# Changes to a minibinder against a photolyase FAD-binding domain

The starting design was an 85-residue minibinder that lay with two helices and a short strand against its target, the FAD-binding domain of a bacterial DNA photolyase family protein. All structures and binding effects here were computed, not measured.

Target sequence: MQKLEDQPSIEYENLHSAYDQLRTEQLNQQCFEAWKTGNTGYPMIDACMRALIATGWLNFRMRAMLMSFASYHLWLDWHVTSLYLARLFTDYEPGIHYSQVQMQSGTTGINSIRIYNPIKQSIDQDPNGEFIRRWLPELENVSNENIHTPWLEKHNAIDYPDPIIDEKQARKFAADNIYKIRKSSKNSQETKNIVKKHASRKTSRKIKSKQHKVESIQGELF

Starting binder: SLERLFREMEEQLPPEDRREFRLLQRNFLQMMELERELDEDDDDDDDDDGDIKVGDFDPNDEEAMAAVFFELWRRYRAERRRQRQ

A model of the two together, with the target as the first chain:
């Protein structure tokens, strides 16, 4: 626990926190619009979103990655993105669609979260760019070398946006934040469990993702 | 076995709940299979560009997975009751 500094230091940190919060909210609006329309600058993500809009369906891997990217790379509110996805997927049952989204996205918050590398997934799942070119016609003539990372193409007459975020930095930032939240929660839960009984601690472990799920689930259903 | 645990739980449910239970069970099993596939993909790649996992989800630990699913089911049912009142 860091000892608080003098009053000038506390005031300086408050100003920086407020400034960072304002900037983040503006970036989040840009990211949400880009993700919703398939214009993030990441071809596999955008192809998946445009395919979903057009057909109402994605295979399970791609829908999980699409949801994870919004939540962690773009740091978007899961409740908002889940509502949008529920309007697009034709195979969701009314009344259970939020639970279906949670289970399919790996964002249940129970015990683990996966943050995909969308470029690696793109190369592995669409090695020749056939899916990308089908759903992103503006990339039709991009080489196989750069179809997964078109911003690396040397001539730039492509009508396709640059990446809205730096994938590697965003992925690490999200992981660091999640790790901090989980460490803080485990310390608090562990202290309470040590004071109480071992049986309570074992039960708390089985519902440990409750903190992540509570954040997701409660917002979803209200 | 996981399939046996799920079947035993379903048999104790009122008939009107079993359809929703099967739908959520199917989605959960799909997620478990996906995580196994993704874990295998990561094992082939030892650089820093792989997916990042935070937490200890092990799709091969059937007791843990059954407990995870049953907790999700309990939370879903509790939320459903609040909405239906």
């Amino acid at each position: 626990m860091q000892k608080l500094e003098d009053q000038p230091s506390i005031e300086y940190e408050n100003l920086h926190s407020a400034y960072d919060q304002l900037r983040t909210e503006q970036l989040n609006q840009q990211c949400f619009e880009a993700w919703k329309t398939g214009n993030t600058g990441y071809p596999m993500i955008d192809a998946c979103m445009r395919a979903l809009i057009a057909t109402g369906w994605l295979n399970f891997r791609m829908r999980a990655m699409l949801m994870s990217f919004a939540s962690y790379h773009l740091w978007l509110d899961w409740h908002v993105t889940s509502l949008y996805l529920a309007r697009l997927f034709t195979d969701y049952e009314p009344g259970i669609h939020y639970s279906q989204v949670q289970m399919q996205s790996g964002t249940t918050g129970i015990n683990s979260i996966r943050i995909y590398n969308p470029i690696k997934q793109s190369i592995d799942q669409d090695p020749n760019g056939e899916f990308i070119r089908r759903w992103l016609p503006e990339l039709e003539n991009v080489s196989n070398e750069n179809i997964h990372t078109p911003w690396l193409e040397k001539h730039n007459a492509i009508d396709y946006p640059d990446p809205i975020i730096d994938e590697k930095q965003a992925r690490k930032f999200a992981a660091d934040n999640i790790y901090k939240i989980r460490k803080s929660s485990k310390n608090s839960q562990e202290t309470k469990n040590i004071v109480k009984k071992h049986a309570s601690r074992k039960t708390s472990r089985k519902i440990k993702s409750k903190q992540h799920k509570v954040e997701s689930i409660q917002g979803e259903l209200f | 076995s996981l399939e046996r645990l799920f079947r035993e739980m379903e048999e104790q449910l009122p008939p009107e709940d079993r359809r929703e239970f099967r739908l959520l069970q199917r989605n959960f099993l799909q997620m478990m299979e996906l995580e196994r596939e993704l874990d295998e993909d990561d094992d082939d790649d030892d650089d820093d560009d792989g997916d990042i996992k935070v937490g200890d989800f092990d799709p091969n630990d059937e007791e843990a997975m059954a407990a995870v699913f049953f907790e999700l089911w309990r939370r879903y049912r509790a939320e459903r009751r609040r909405q239906r009142q």

Along the binder's second helix, Leu23, Leu24, Met31 and Leu34 covered a largely nonpolar surface that included target Ile96, Met103 and Phe60. The helix's acidic end faced target Arg61 and Arg114. In the binder's strand, Ile52 and Val54 made backbone hydrogen bonds with target Ile115 and Ile113, while the third helix added packing around target Met103 and Ile110.

Each mutant was built on the running best, initially this design. Residues belong to the binder unless identified as the target's.

## Leucine 23 to phenylalanine, glutamate 37 to aspartate, aspartate 41 to leucine

Leu23 rested against target Glu93 and Ile96, and both acids formed salt bridges with target Arg61. This mutant was predicted to be a weaker binder than the running best. Phe23 kept the same partners, but the binder shifted and both bridges disappeared, which may explain the decline.

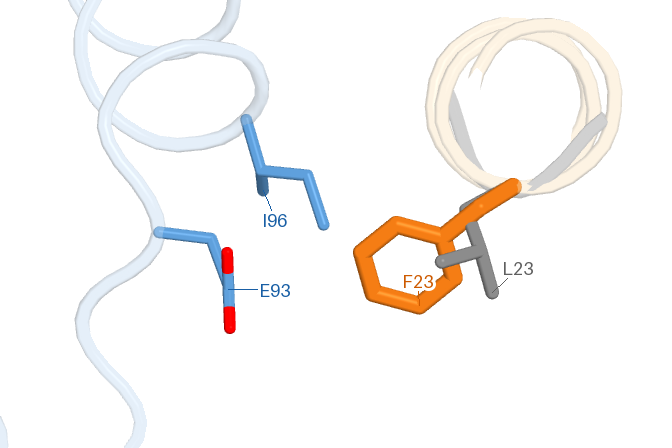
Leucine 23 to phenylalanine near target Glu93 and Ile96, with the old side chain gray, the new one orange and target residues blue. These views use one predicted model apiece and draw its polar contacts as dashes; the discussion ignores those that don't recur across predictions.

## Aspartate 41 to tyrosine, isoleucine 52 to valine, aspartate 56 to isoleucine

Asp41 paired with target Arg61, Ile52 packed against target Arg171 and Ala175, and Asp56 grazed target Ser112. Relative to the running best, the mutant was expected to bind far worse. Tyr41 found no stable partner, and Val52 kept its backbone pairing but no longer packed against target Ala175. Lost charge pairing and reduced packing may both have contributed.

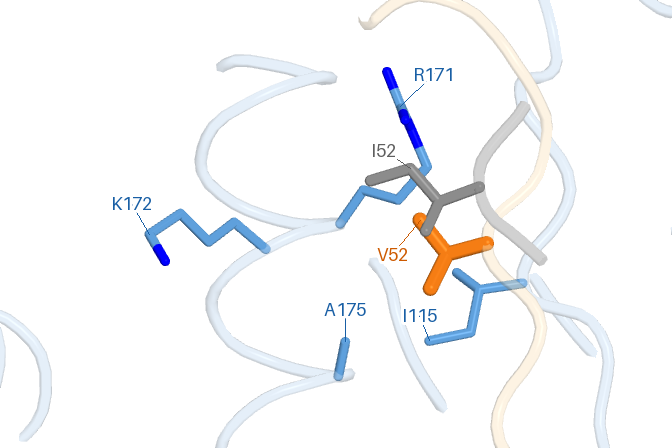
Isoleucine 52 to valine beside target Ile115, Arg171 and Ala175.

## Leucine 24 to lysine, aspartate 42 to alanine, glutamate 79 to methionine

Leu24 touched target Ser99, Gln100 and Met103, Asp42 bridged to target Arg114, and Glu79 had no lasting contact. The mutant showed greatly reduced predicted binding. It could not be placed reliably, so its contacts offered no explanation, although burying lysine's charge could be costly.

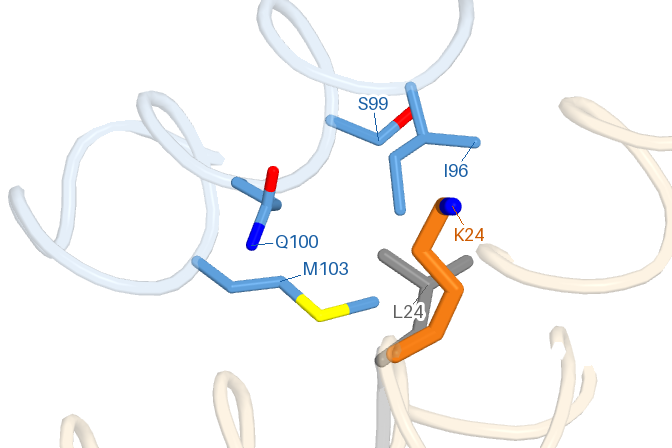
Leucine 24 to lysine, overlaid on the earlier pose near target Ser99, Gln100 and Met103.

## Leucine 38 to tyrosine, methionine 65 to tyrosine

Leu38 lay against target Arg114 and Tyr116, while Met65 lacked a regular partner. These changes made for a worse binder in the prediction. Tyr38 gained hydrogen bonds to target Arg61 and Gln121, and Tyr65 reached target Asn111. However, Arg19, Glu20 and Leu23 lost contacts, suggesting that local gains came at the expense of the helix's seating.

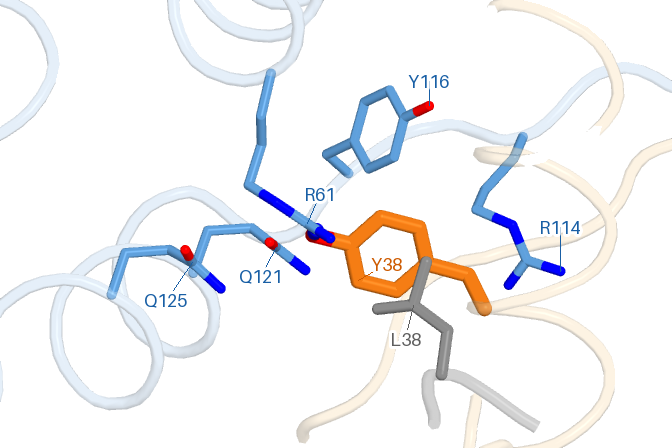
Leucine 38 to tyrosine among target Arg61, Arg114, Tyr116 and Gln121.

## Glutamate 37 to isoleucine, alanine 67 to serine

Glu37 bridged to target Arg61, and Ala67 made no persistent contact. Together the changes had a roughly neutral influence on computed binding. Ile37 only brushed the arginine, so this bridge appeared dispensable, perhaps because Asp41 still supplied one.

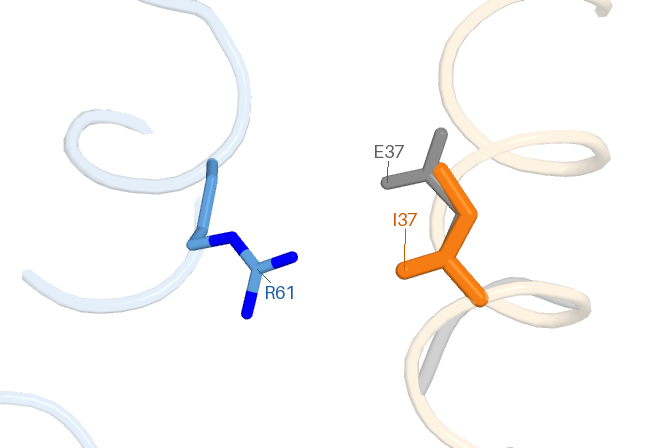
Glutamate 37 to isoleucine beside target Arg61.

## Aspartate 56 to asparagine, phenylalanine 57 to tyrosine, glutamate 79 to valine

Asp56 skimmed target Ser112, Phe57 leaned on target Asn111 and Ser112, and Glu79 was unengaged. The mutant was modelled as a weaker binder than the running best. Tyr57 kept both partners and Val79 reached target Glu13, but Leu24 lost target Ser99 and Met103, a distant loss that may have mattered more.

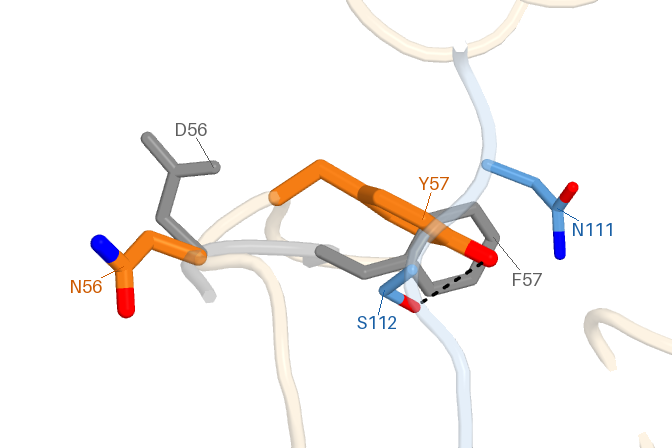
Phenylalanine 57 to tyrosine and aspartate 56 to asparagine near target Asn111 and Ser112.

## Aspartate 41 to glutamate, glutamate 71 to alanine

Asp41 bridged to target Arg61, whereas Glu71 had no stable partner. This mutant was predicted to bind better and became the running best. Glu41 kept the bridge despite approaching the like-charged target Asp124, and Ala71 lightly touched target Ile110. Either the longer acid or the removal of charge near a nonpolar residue could have helped.

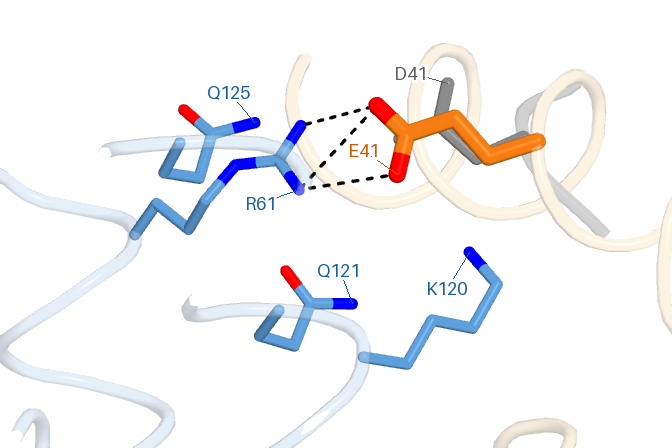
Aspartate 41 to glutamate near target Arg61 and Lys120.

## Leucine 23 to isoleucine, glutamate 41 to tyrosine, arginine 80 to glutamate

Leu23 touched target Glu93 and Ile96, Glu41 paired with target Arg61, and Arg80 now lacked a lasting contact. The mutant showed sharply reduced computed binding. Tyr41 packed against target Lys120 and Asp124, and Ile23 retained only target Ile96. Losing the salt bridge at position 41 was again a plausible cost.

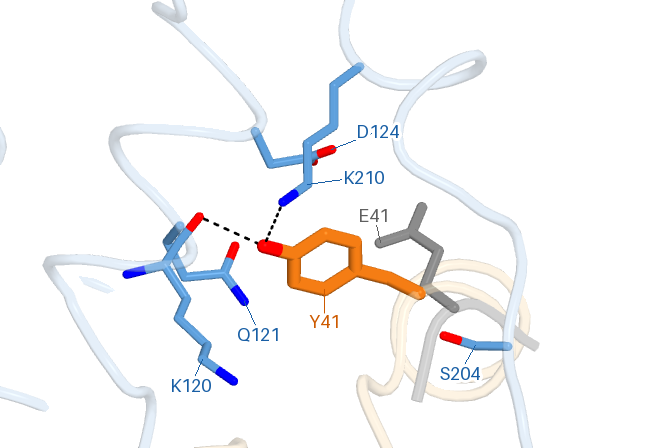
Glutamate 41 to tyrosine near target Lys120 and Asp124.

## Leucine 24 to methionine, phenylalanine 28 to proline, arginine 75 to threonine

Leu24 sat against target Ser99, Gln100 and Met103, while Phe28 and Arg75 grazed target Met103 and Thr108, respectively. The changes made for a worse predicted binder. Met24 moved to target Gly95, and neither Pro28 nor Thr75 held a contact. Proline, lacking a backbone hydrogen-bond donor, may also have strained the helix.

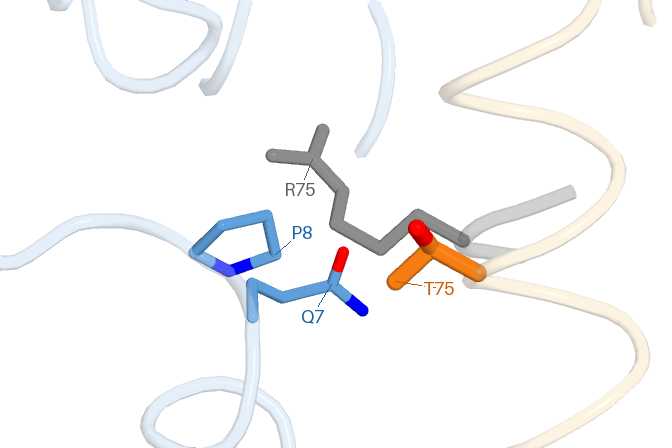
Arginine 75 to threonine, shown with target Gln7 and Pro8.

## Aspartate 51 to asparagine, valine 54 to isoleucine, aspartate 56 to glutamate

Asp51 engaged target Arg114, Tyr116, Asn117 and Gln121, Val54 packed against target Ile178, Tyr179 and Arg182, and Asp56 was free. The changes had little net influence on predicted binding and were not kept. Asn51 lost target Arg114 and Gln121, while Ile54 preserved the strand pairing. Other binder acids around that arginine may have cushioned the loss.

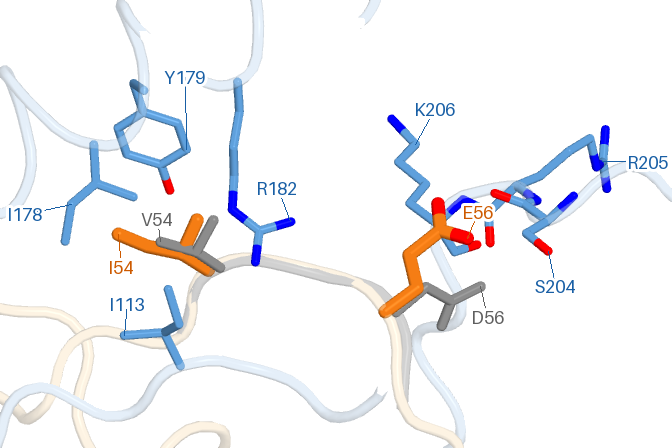
Valine 54 to isoleucine and aspartate 56 to glutamate with target Ile113, Ile178 and Arg205.

## Leucine 38 to tryptophan, phenylalanine 57 to tyrosine, arginine 80 to leucine

Leu38 contacted target Arg114 and Tyr116, Phe57 met target Ser112, and Arg80 had no regular partner. The mutant was predicted to be a much weaker binder than the running best. Trp38 lost target Tyr116 and hydrogen-bonded to target Gln121, which Asp51 released, while Tyr57 made only glancing contacts. The bulky tryptophan may have disturbed the fit.

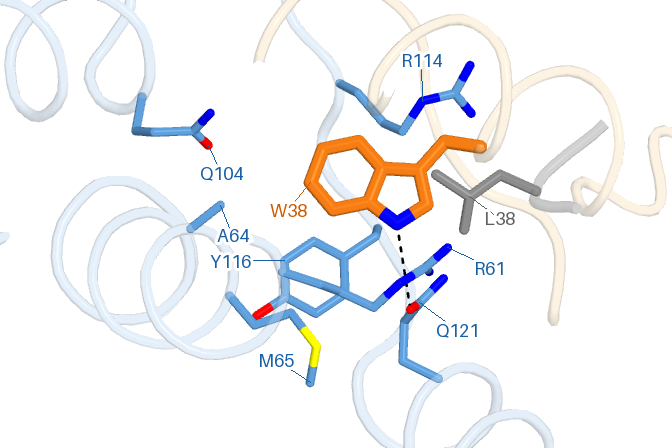
Leucine 38 to tryptophan among target Arg114, Tyr116 and Gln121.

## Glutamate 37 to alanine, leucine 38 to alanine, aspartate 56 to tyrosine

Glu37 paired with target Arg61, Leu38 covered target Arg114 and Tyr116, and Asp56 was unengaged. Relative to the running best, the mutant was expected to bind worse. Ala37 lost the bridge, Ala38 fell short of target Tyr116, and Tyr56 grazed target Ser112. Since that bridge had seemed dispensable, lost packing was the likelier cause.

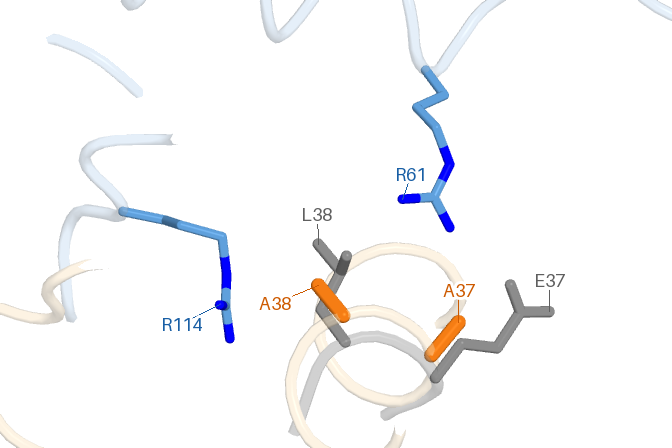
Leucine 38 and glutamate 37, each changed to alanine, near target Arg61 and Arg114.

## Leucine 34 to aspartate, valine 54 to methionine, leucine 72 to glutamate

Leu34 touched target Phe60 and Arg61, Val54 paired with target Ile113, and Leu72 lay against target Met103, Thr108 and Ile110. The mutant showed greatly reduced modelled binding. Met54 kept the backbone pairing, but Asp34 scarcely reached its neighbours and Glu72 held none. Charged groups probably suited these nonpolar patches poorly.

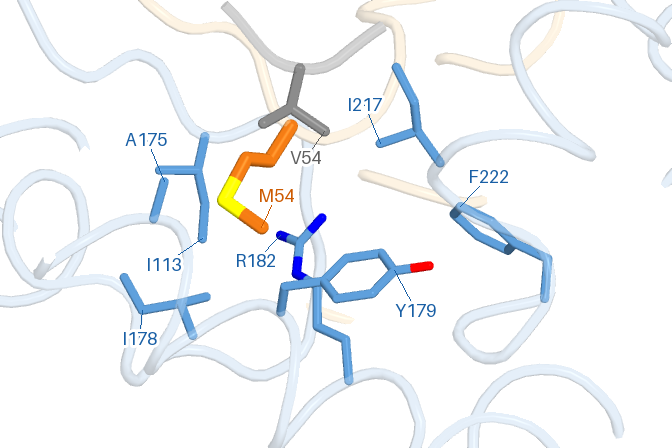
Valine 54 to methionine near target Ile113, Ala175, Ile178 and Tyr179.

## Leucine 38 to tryptophan, tyrosine 76 to asparagine

Leu38 rested on target Arg114 and Tyr116, and Tyr76 on target Ile96. The pair made for a worse binder in the computation. Trp38 added target Arg61 and Ala64, while Asn76 hydrogen-bonded to target Gly95 and Ser99. These gains did not explain the decline, though losing Tyr76's aromatic packing might have contributed.

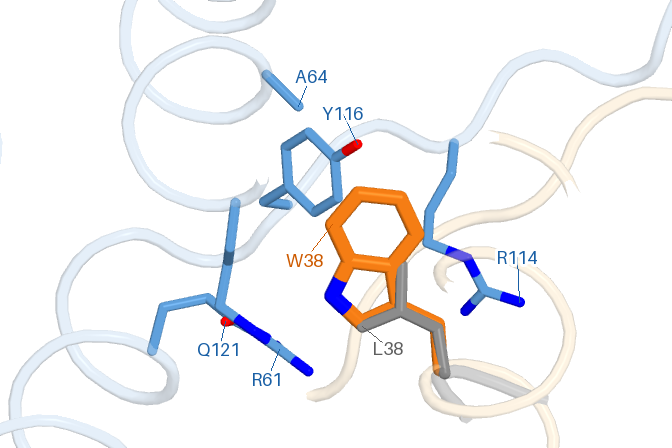
Leucine 38 to tryptophan beside target Arg61, Ala64, Arg114 and Tyr116.

## Leucine 24 to valine, arginine 75 to lysine, arginine 80 to methionine

Leu24 contacted target Ser99, Gln100 and Met103, Arg75 brushed target Thr108, and Arg80 lacked a stable partner. The changes favored predicted binding, and this mutant became the running best. Val24 settled against target Gly95 and Ser99, Lys75 made a backbone hydrogen bond to target Gln102, and Met80 packed against target Tyr98. The shifted helices may have fitted better, but no single change could be credited.

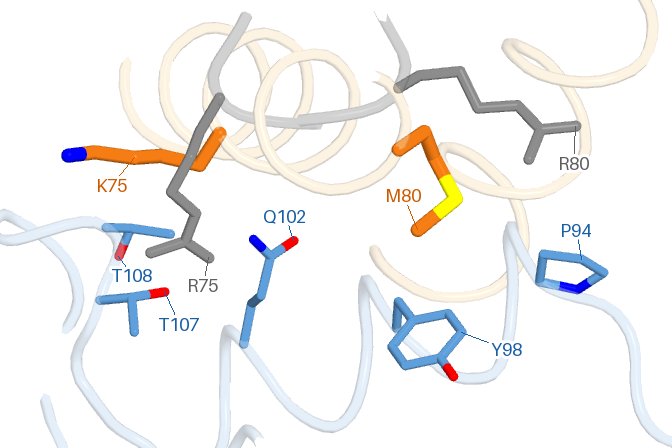
Arginine 75 to lysine and arginine 80 to methionine near target Tyr98 and Gln102.

## Asparagine 27 to alanine, aspartate 43 to glycine, valine 68 to alanine

Asn27 hydrogen-bonded to target Ser99 and touched target Ile96 and Gln100. Asp43 was free, and Val68 met target Ile110 and Asn111. The mutant was about equal to the running best in predicted binding and was not kept. Ala27 retained only target Ile96, but new packing of Phe28 and Met32 against target Ile110 may have compensated.

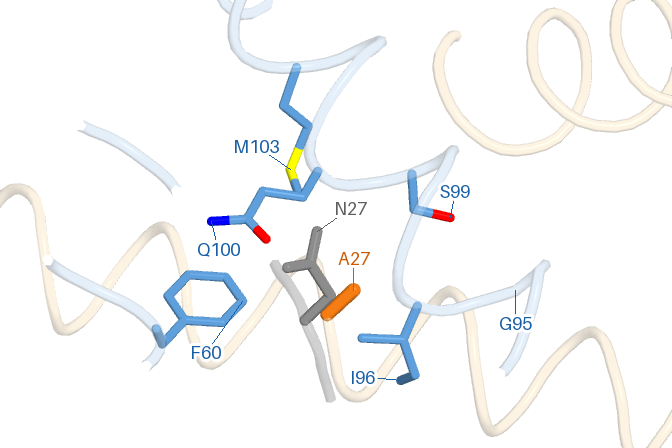
Asparagine 27 to alanine near target Ile96, Ser99 and Gln100.

## The resulting design and the target's preferences

The best design overall carried aspartate 41 to glutamate, glutamate 71 to alanine, leucine 24 to valine, arginine 75 to lysine and arginine 80 to methionine. It was predicted to bind better than the start, with a confidently modelled interface.

Final binder: SLERLFREMEEQLPPEDRREFRLVQRNFLQMMELERELDEEDDDDDDDDGDIKVGDFDPNDEEAMAAVFFALWRKYRAEMRRQRQ

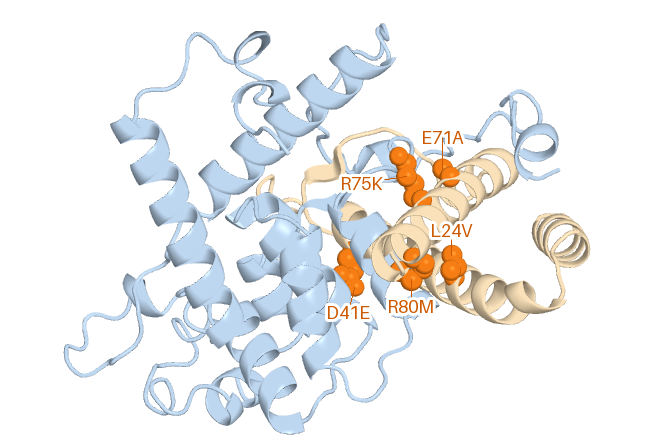
The final complex, with the target pale blue, the binder pale orange and changed side chains as orange spheres.

Because changes always came in groups, preferences at single positions remained inferences. The predictions favored nonpolar helix faces, with Met31, Leu34 and Leu72 over target Phe60 and Met103, Val24 by target Gly95, and Tyr76 and Met80 against target Tyr98. They favored leucine at 38, an acid at 41 for target Arg61, and several acids around target Arg114. The strand's backbone pairing persisted throughout the well-placed designs, with nonpolar side chains at 52 and 54.

The salt bridges from 37 and 51 and the hydrogen bond from 27 each appeared expendable. The predictions argued against charge at 24, 34 or 72, proline within the second helix, an uncharged residue at 41, and either aromatic bulk or alanine at 38.